The target, a ClbS/DfsB family four-helix bundle protein: MTLDEILQDIQALEEDLNSYERKYGVLSETFYESYLNGEEPAEEAWVLDWNDWAGTYEIWLERHKQYQELISTFKKQAPLSELIRRTAYRESISFSA

The starting design, a 94-residue minibinder: GKEEKERVLNKYIEKILAVDVSGITFDEMMEKLKELLYALLKEAGLEEAKDFVDELLEKTYKRVSKLPTVPKLSEEDFNNIKKGVARVLRFKFG

Predicted complex (target, then binder):
């Protein structure tokens, strides 16, 4: 996966996360802690929202993990200012084979 | 009865969690989940819940299919979707 693909996913996921955060009044990390504790929604009508919210956040966590791995790998070879220069000029950045 | 519905529910939850995600596409996984969910509704006599199941599938499809990386989703991504579906079924029908 390229850095640009990871960032596009993160941006799309955050739109949905922001909507749920506004609707339910907590940040996604607070919701997700409740979800992982096995807690269920107080209203039956919320169950599909909560499933969608948790599913969205789980992918968001994986993309952030992939982002950090790519950044860590790049830093072994060059400074982050060089990464930013390459991405500002739309060069493709991906994991080394 | 209630015990039979619970047995059927647990049977299909196990089938959902056992779906092999190796080398499948997102569309293939979603089609398999749809088949299993519809079979659950029929076997458990829960046909009145079809709209709920359709909404679950549609919301899952929409949130994932819009991502540019759908062709590159990991097995972990797919397994988390399956677990989420199972959890909803336990809450709704359990």

The site is mostly helical and rich in acidic residues, including the target's Asp9, Glu40, Asp49 and Asp52. Among them lie hydrophobic patches at Val47 and Leu48 and at Leu13 and Ile59. The binder meets this surface with its third and fourth helices and the loop between them.

All structures and binding changes described here are computed, not measured. Each mutant is made from, and compared with, the best design so far, called the template.

## Mutant 1: Glu76 and Gly84

What happens with glycine in place of Glu76 and serine in place of Gly84, both in the binder's fourth helix?

Prediction: The modelled interface deteriorates sharply. Position 76 gives up a marginal contact with the target's Glu62. Gly84 only grazes the target's Tyr35 and Asn51, whereas serine hydrogen-bonds to Asn51. Glycine may loosen the helix, or serine may crowd a tight spot, but their effects cannot be separated.

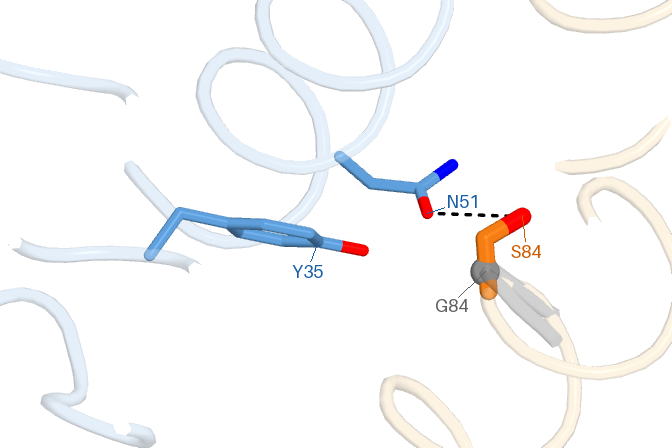
Serine (orange) in place of Gly84 (gray), with the target's Tyr35 and Asn51 in blue. These views use one predicted model apiece and draw its polar contacts as dashes; the discussion ignores those that don't recur across predictions.

## Mutant 2: Arg87

How does the binder fare with tyrosine in place of Arg87, in the fourth helix?

Prediction: Predicted affinity falls. Arginine lies against the target's Tyr35, hydrogen-bonds to the backbone of Tyr35 and Glu39, and forms a salt bridge with Glu40. Tyrosine keeps the packing and the bond to Glu39, but loses the other bond and the salt bridge, apparently without enough in return.

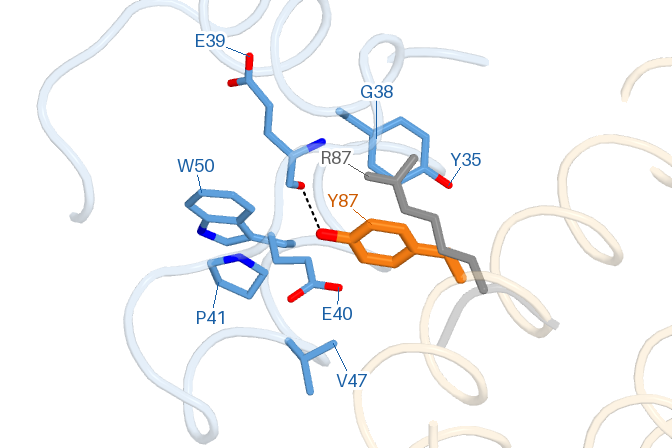
Tyrosine in place of Arg87, with target residues including Tyr35, Glu39 and Glu40.

## Mutant 3: Glu55 and Asn80

What about tryptophan in place of Glu55 in the binder's third helix, with lysine in place of Asn80 in the fourth?

Prediction: Predicted binding is much weaker. In the template, Glu55 rests on the target's Leu48, and Asn80 on its Glu58. The mutant cannot be placed reliably on the target, so there are no new contacts to explain the result.

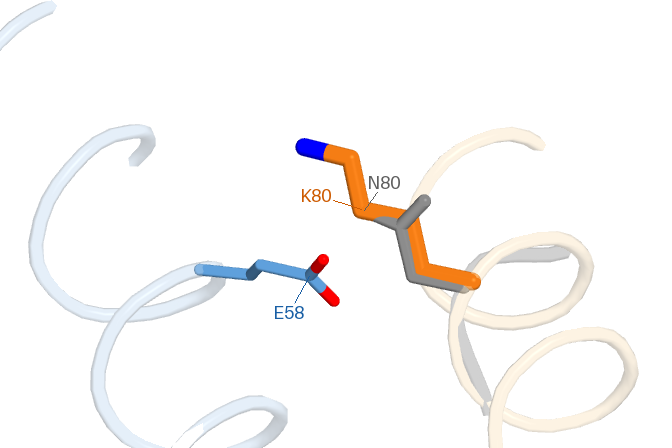
Lysine in place of Asn80, with the target's Glu58.

## Mutant 4: Arg63

What does lysine in place of Arg63, in the binder's third helix, do?

Prediction: Predicted affinity decreases. Arginine forms a salt bridge with the target's Asp52 and lies along Asp52 and Gly55. Lysine preserves the bridge but trades that packing for contact with Thr56, and the binder's Arg87 loses its own salt bridge. Positive charge alone seems insufficient here; arginine's reach and flat guanidinium group may also count.

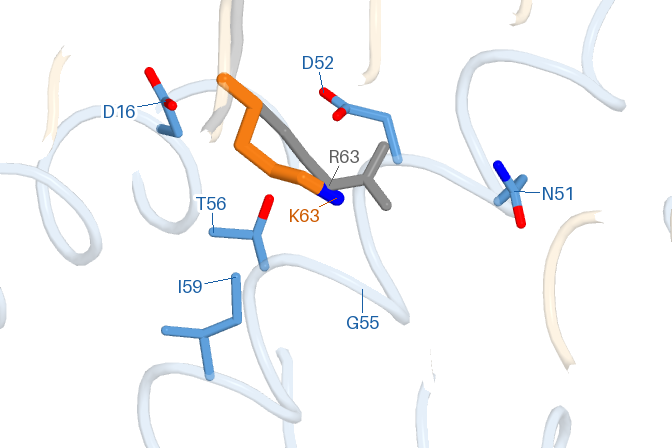
Lysine in place of the binder's Arg63, with target residues including Asp52, Gly55 and Thr56.

## Mutant 5: Glu55

What follows from serine in place of Glu55, in the binder's third helix?

Prediction: Predicted affinity is essentially unchanged, and the template stays. Glutamate leans on the target's Leu48, while the shorter serine hardly reaches it, suggesting that this contact contributes little.

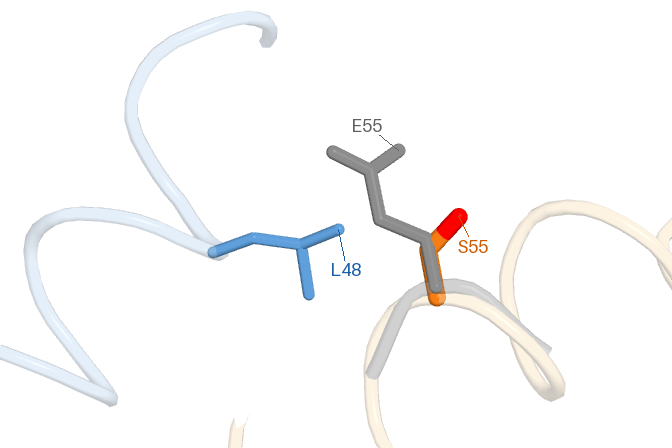
Serine in place of Glu55, with the target's Leu48.

## Mutant 6: Lys66 and Arg87

How does the binder respond to phenylalanine in place of Lys66, at the end of the third helix, and tryptophan in place of Arg87?

Prediction: The modelled interface holds about level, and neither replacement is kept. Position 66 loses its salt bridge with the target's Asp16 and finds no steady partner. Tryptophan gives up arginine's polar bonds but spreads across the target's Tyr35, Pro41, Val47, Trp50 and Asn51. That broader packing may offset the losses.

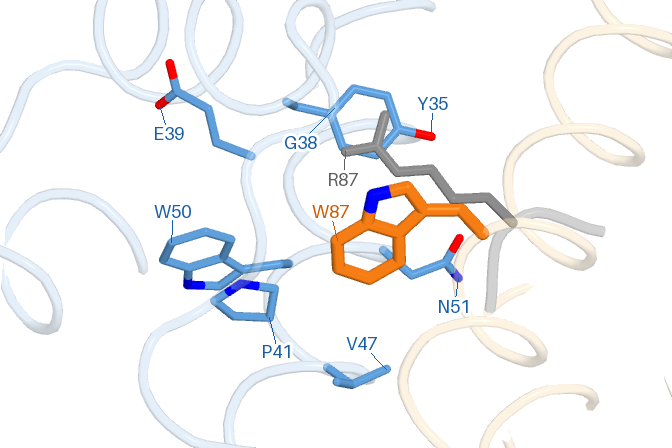
Tryptophan in place of Arg87, with target residues including Tyr35, Pro41, Val47 and Trp50.

## Mutant 7: Arg63 and Leu67

What comes of histidine in place of the binder's Arg63, with phenylalanine in place of Leu67 in the following loop?

Prediction: Predicted affinity falls steeply. Histidine hydrogen-bonds to the target's Asp52 and Thr56 but, being shorter and usually neutral, makes no salt bridge. Phenylalanine keeps leucine's contacts with the target's Leu13 and Ile59 and exchanges Asp9 for Ala12. The lost charge pair is a plausible cause, though the bulkier ring may share the blame.

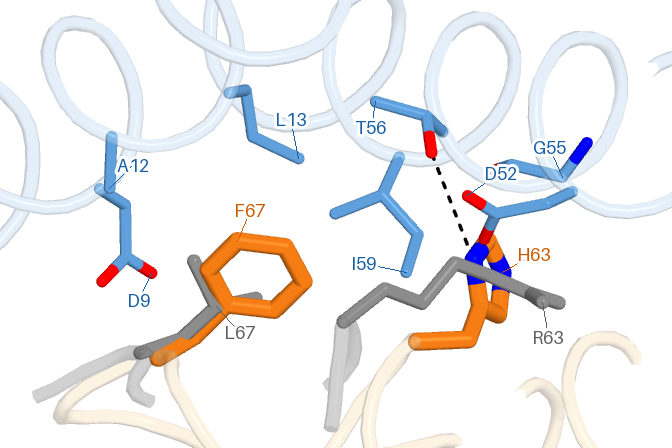
Histidine in place of the binder's Arg63 and phenylalanine in place of Leu67, with target residues including Leu13, Asp52, Thr56 and Ile59.

## Mutant 8: Leu56

What is the effect of arginine in place of Leu56, in the binder's third helix?

Prediction: There is a large decrease in predicted affinity. Leucine makes a hydrophobic contact with the target's Leu48; with arginine, the binder's position becomes uncertain. A long, charged side chain probably suits this nonpolar spot poorly, however acidic the wider surface is.

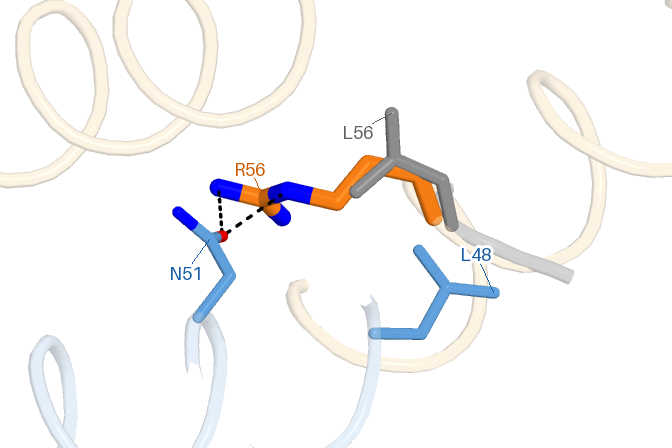
Arginine in place of Leu56, with the target's Leu48 and Asn51.

## Mutant 9: Lys66 and Arg87

What if the binder has proline in place of Lys66 and isoleucine in place of Arg87?

Prediction: Predicted binding is about as strong as before, so the template stands. The salt bridges to the target's Asp16 and Glu40 disappear, as do Arg87's hydrogen bonds, and isoleucine touches only Tyr35. Meanwhile the binder's Arg63 gains contact with the target's Thr56 and Ile59. Neither bridge appears indispensable, even without a large ring at position 87.

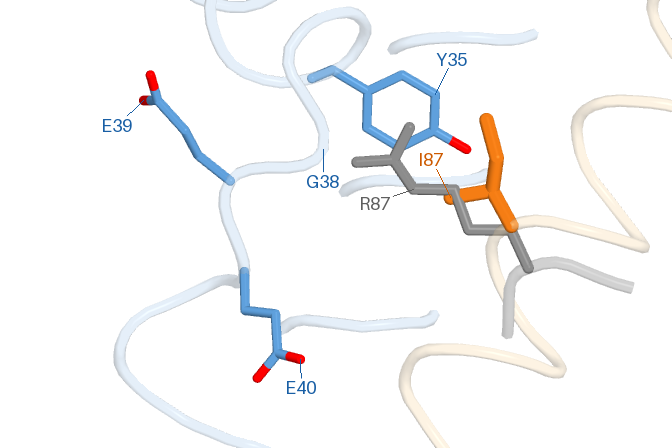
Isoleucine in place of Arg87, with the target's Tyr35, Gly38, Glu39 and Glu40.

## Mutant 10: Lys59

How does methionine in place of Lys59, in the binder's third helix, turn out?

Prediction: Predicted affinity rises, and this mutant becomes the template. Lysine touches the target's Leu48 and forms a salt bridge with Asp49. Methionine drops the bridge and settles against both Leu48 and Asp52. A flexible, nonpolar side chain may cover the edge of the hydrophobic patch without the cost of partly burying a charge.

Elsewhere, the binder's Arg63 gains contact with the target's Thr56 and Ile59, and its Glu76 with the target's Glu62. Its Arg87 loses the bonds to the target's Glu39 and Glu40.

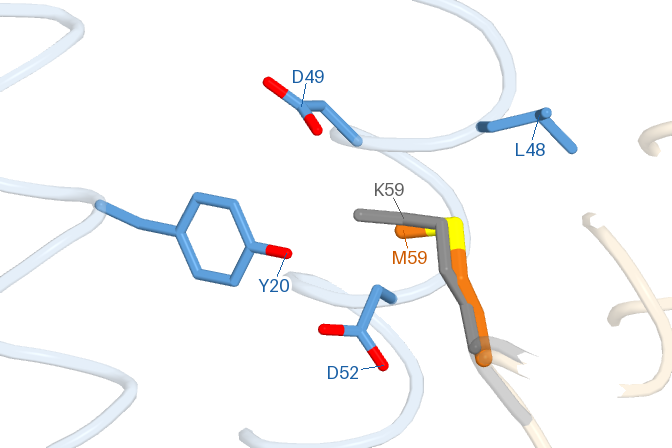
Methionine in place of Lys59, with the target's Tyr20, Leu48, Asp49 and Asp52.

## Mutant 11: Arg63 and Leu73

What happens with asparagine in place of the binder's Arg63 and glutamine in place of Leu73 in its loop?

Prediction: The modelled interface deteriorates greatly. Asparagine hydrogen-bonds to the target's Asp52 and Thr56, but lacks the salt bridge and arginine's packing across Gly55, Thr56 and Ile59. Position 73 only brushes the target's own Arg63, before and after. As with histidine, neutral hydrogen bonds seem a poor substitute, although removing Leu73 could also unsettle the loop.

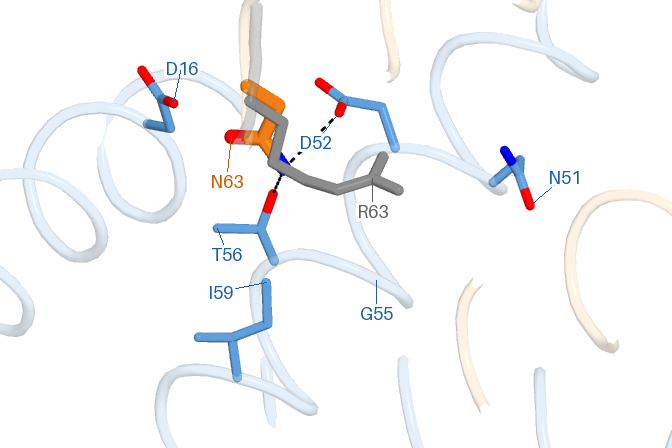
Asparagine in place of the binder's Arg63, with target residues including Asp52, Gly55, Thr56 and Ile59.

## Mutant 12: Pro71 and Asp77

What about aspartate in place of Pro71 in the binder's loop, with glutamate in place of Asp77 in the fourth helix?

Prediction: The modelled interface improves, and both replacements join Met59 in the template. Position 71 has no lasting contact with the target in either form, and position 77 keeps its salt bridge with the target's Arg63. The binder's Arg87 regains its bonds to the target's Glu39 and Glu40, and its Phe91 picks up the target's Glu44, while some packing elsewhere is lost.

Glutamate's extra reach may ease the salt bridge, or the loop may sit better without proline. The contacts do not settle which replacement helps.

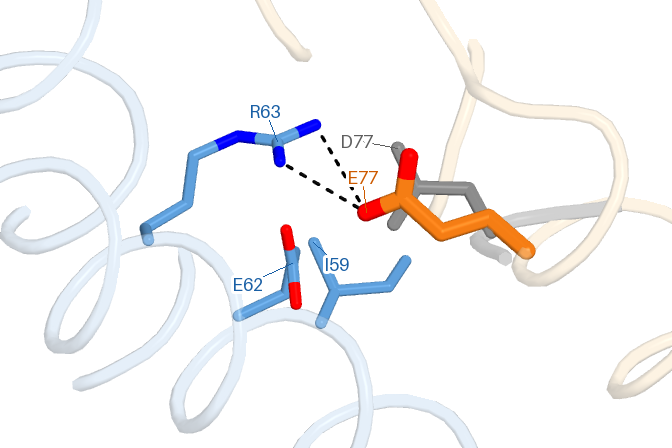
Glutamate in place of Asp77, with the target's Ile59, Glu62 and Arg63.

## Mutant 13: Phe91

What does lysine in place of Phe91, late in the binder's fourth helix, do?

Prediction: Little changes in predicted affinity, and the replacement is not kept. The ring contacts the target's Glu40, Pro41, Glu44 and Val47. Lysine still rests against Glu40 and Val47 but forms no salt bridge, so nearby acids do not guarantee a charge pair.

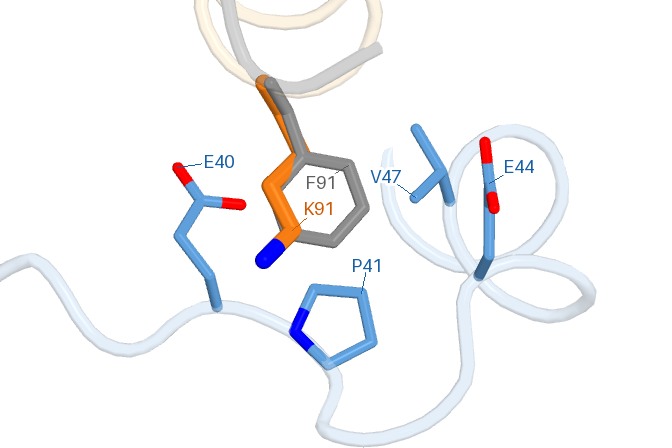
Lysine in place of Phe91, with the target's Glu40, Pro41, Glu44 and Val47.

## Mutant 14: Glu55

How does the binder fare with aspartate in place of Glu55?

Prediction: Predicted binding stays about the same, and glutamate remains. Aspartate retains the charge but only skims the target's Leu48. Together with the serine mutant, this suggests that neither glutamate's charge nor its packing against Leu48 matters much.

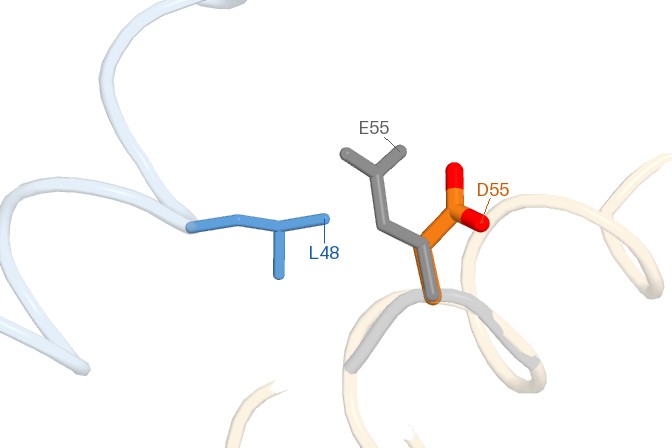
Aspartate in place of Glu55, with the target's Leu48.

## Mutant 15: Val88

What comes of asparagine in place of Val88, in the binder's fourth helix?

Prediction: Predicted binding is far weaker. Valine fits against the target's Val47 and Asn51. Asparagine adds a hydrogen bond to Asn51 but loses Val47, and the binder's Arg87 loses its salt bridge. The new bond probably cannot repay the lost hydrophobic contact, and asparagine is also a poor helix former.

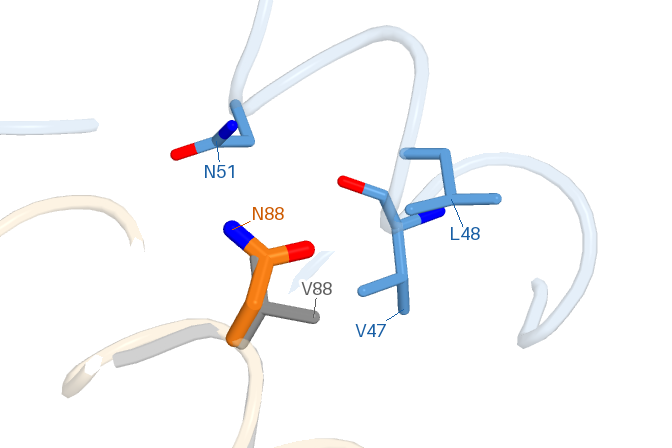
Asparagine in place of Val88, with the target's Val47, Leu48 and Asn51.

## Mutant 16: Phe91

What is the effect of isoleucine in place of the binder's Phe91?

Prediction: Predicted affinity holds roughly steady, and the template keeps phenylalanine. Like lysine, isoleucine maintains contact with the target's Glu40 and Val47 while losing Pro41 and Glu44. An aromatic ring appears optional here.

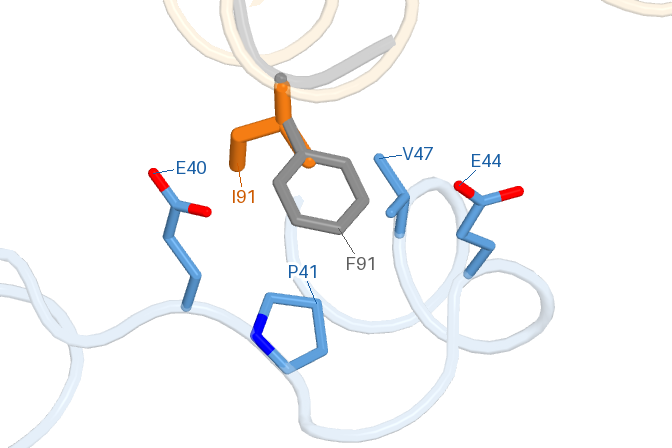
Isoleucine in place of Phe91, with the target's Glu40, Pro41, Glu44 and Val47.

## The resulting design

The best design overall is mutant 12: GKEEKERVLNKYIEKILAVDVSGITFDEMMEKLKELLYALLKEAGLEEAKDFVDELLEMTYKRVSKLPTVDKLSEEEFNNIKKGVARVLRFKFG

It carries methionine in place of Lys59, aspartate in place of Pro71 and glutamate in place of Asp77. Its predicted binding is much stronger than the starting design's, and its interface is modelled with confidence.

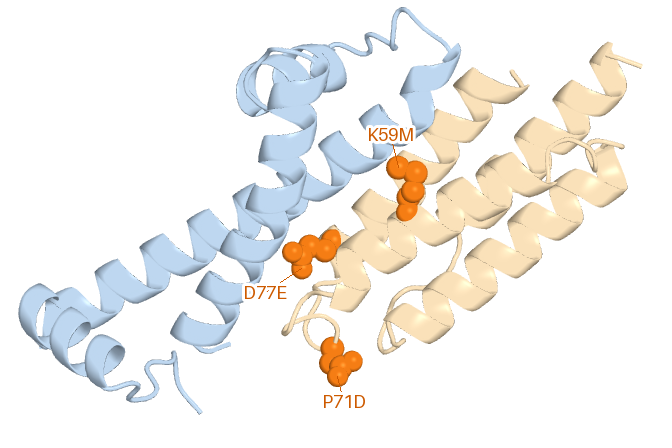
The whole final complex, with the target in pale blue, the binder in pale orange and the side chains that differ from the start as orange spheres.

## What this target wants from a binder

Despite the site's acidity, the predictions favor nonpolar side chains around the target's Val47 and Leu48: leucine at binder position 56, methionine at 59 and valine at 88. They also favor arginine at binder position 63, where it both pairs with the target's Asp52 and lies along the neighboring helix surface. Glutamate at 77, facing the target's Arg63, is favored together with aspartate at 71, though their separate contributions are unknown.

Other binder positions look more forgiving. Position 55 accepts small polar residues, and 91 accepts lysine or isoleucine. Lys66 and Arg87 can be replaced together at little predicted cost, although tyrosine alone at 87 is disfavored.

The predictions argue against arginine at 56, asparagine at 88 and shorter side chains at 63, even a positively charged one. Above all, they discourage giving up a well-placed hydrophobic contact, or the arginine pairing with the target's Asp52, in exchange for a new hydrogen bond.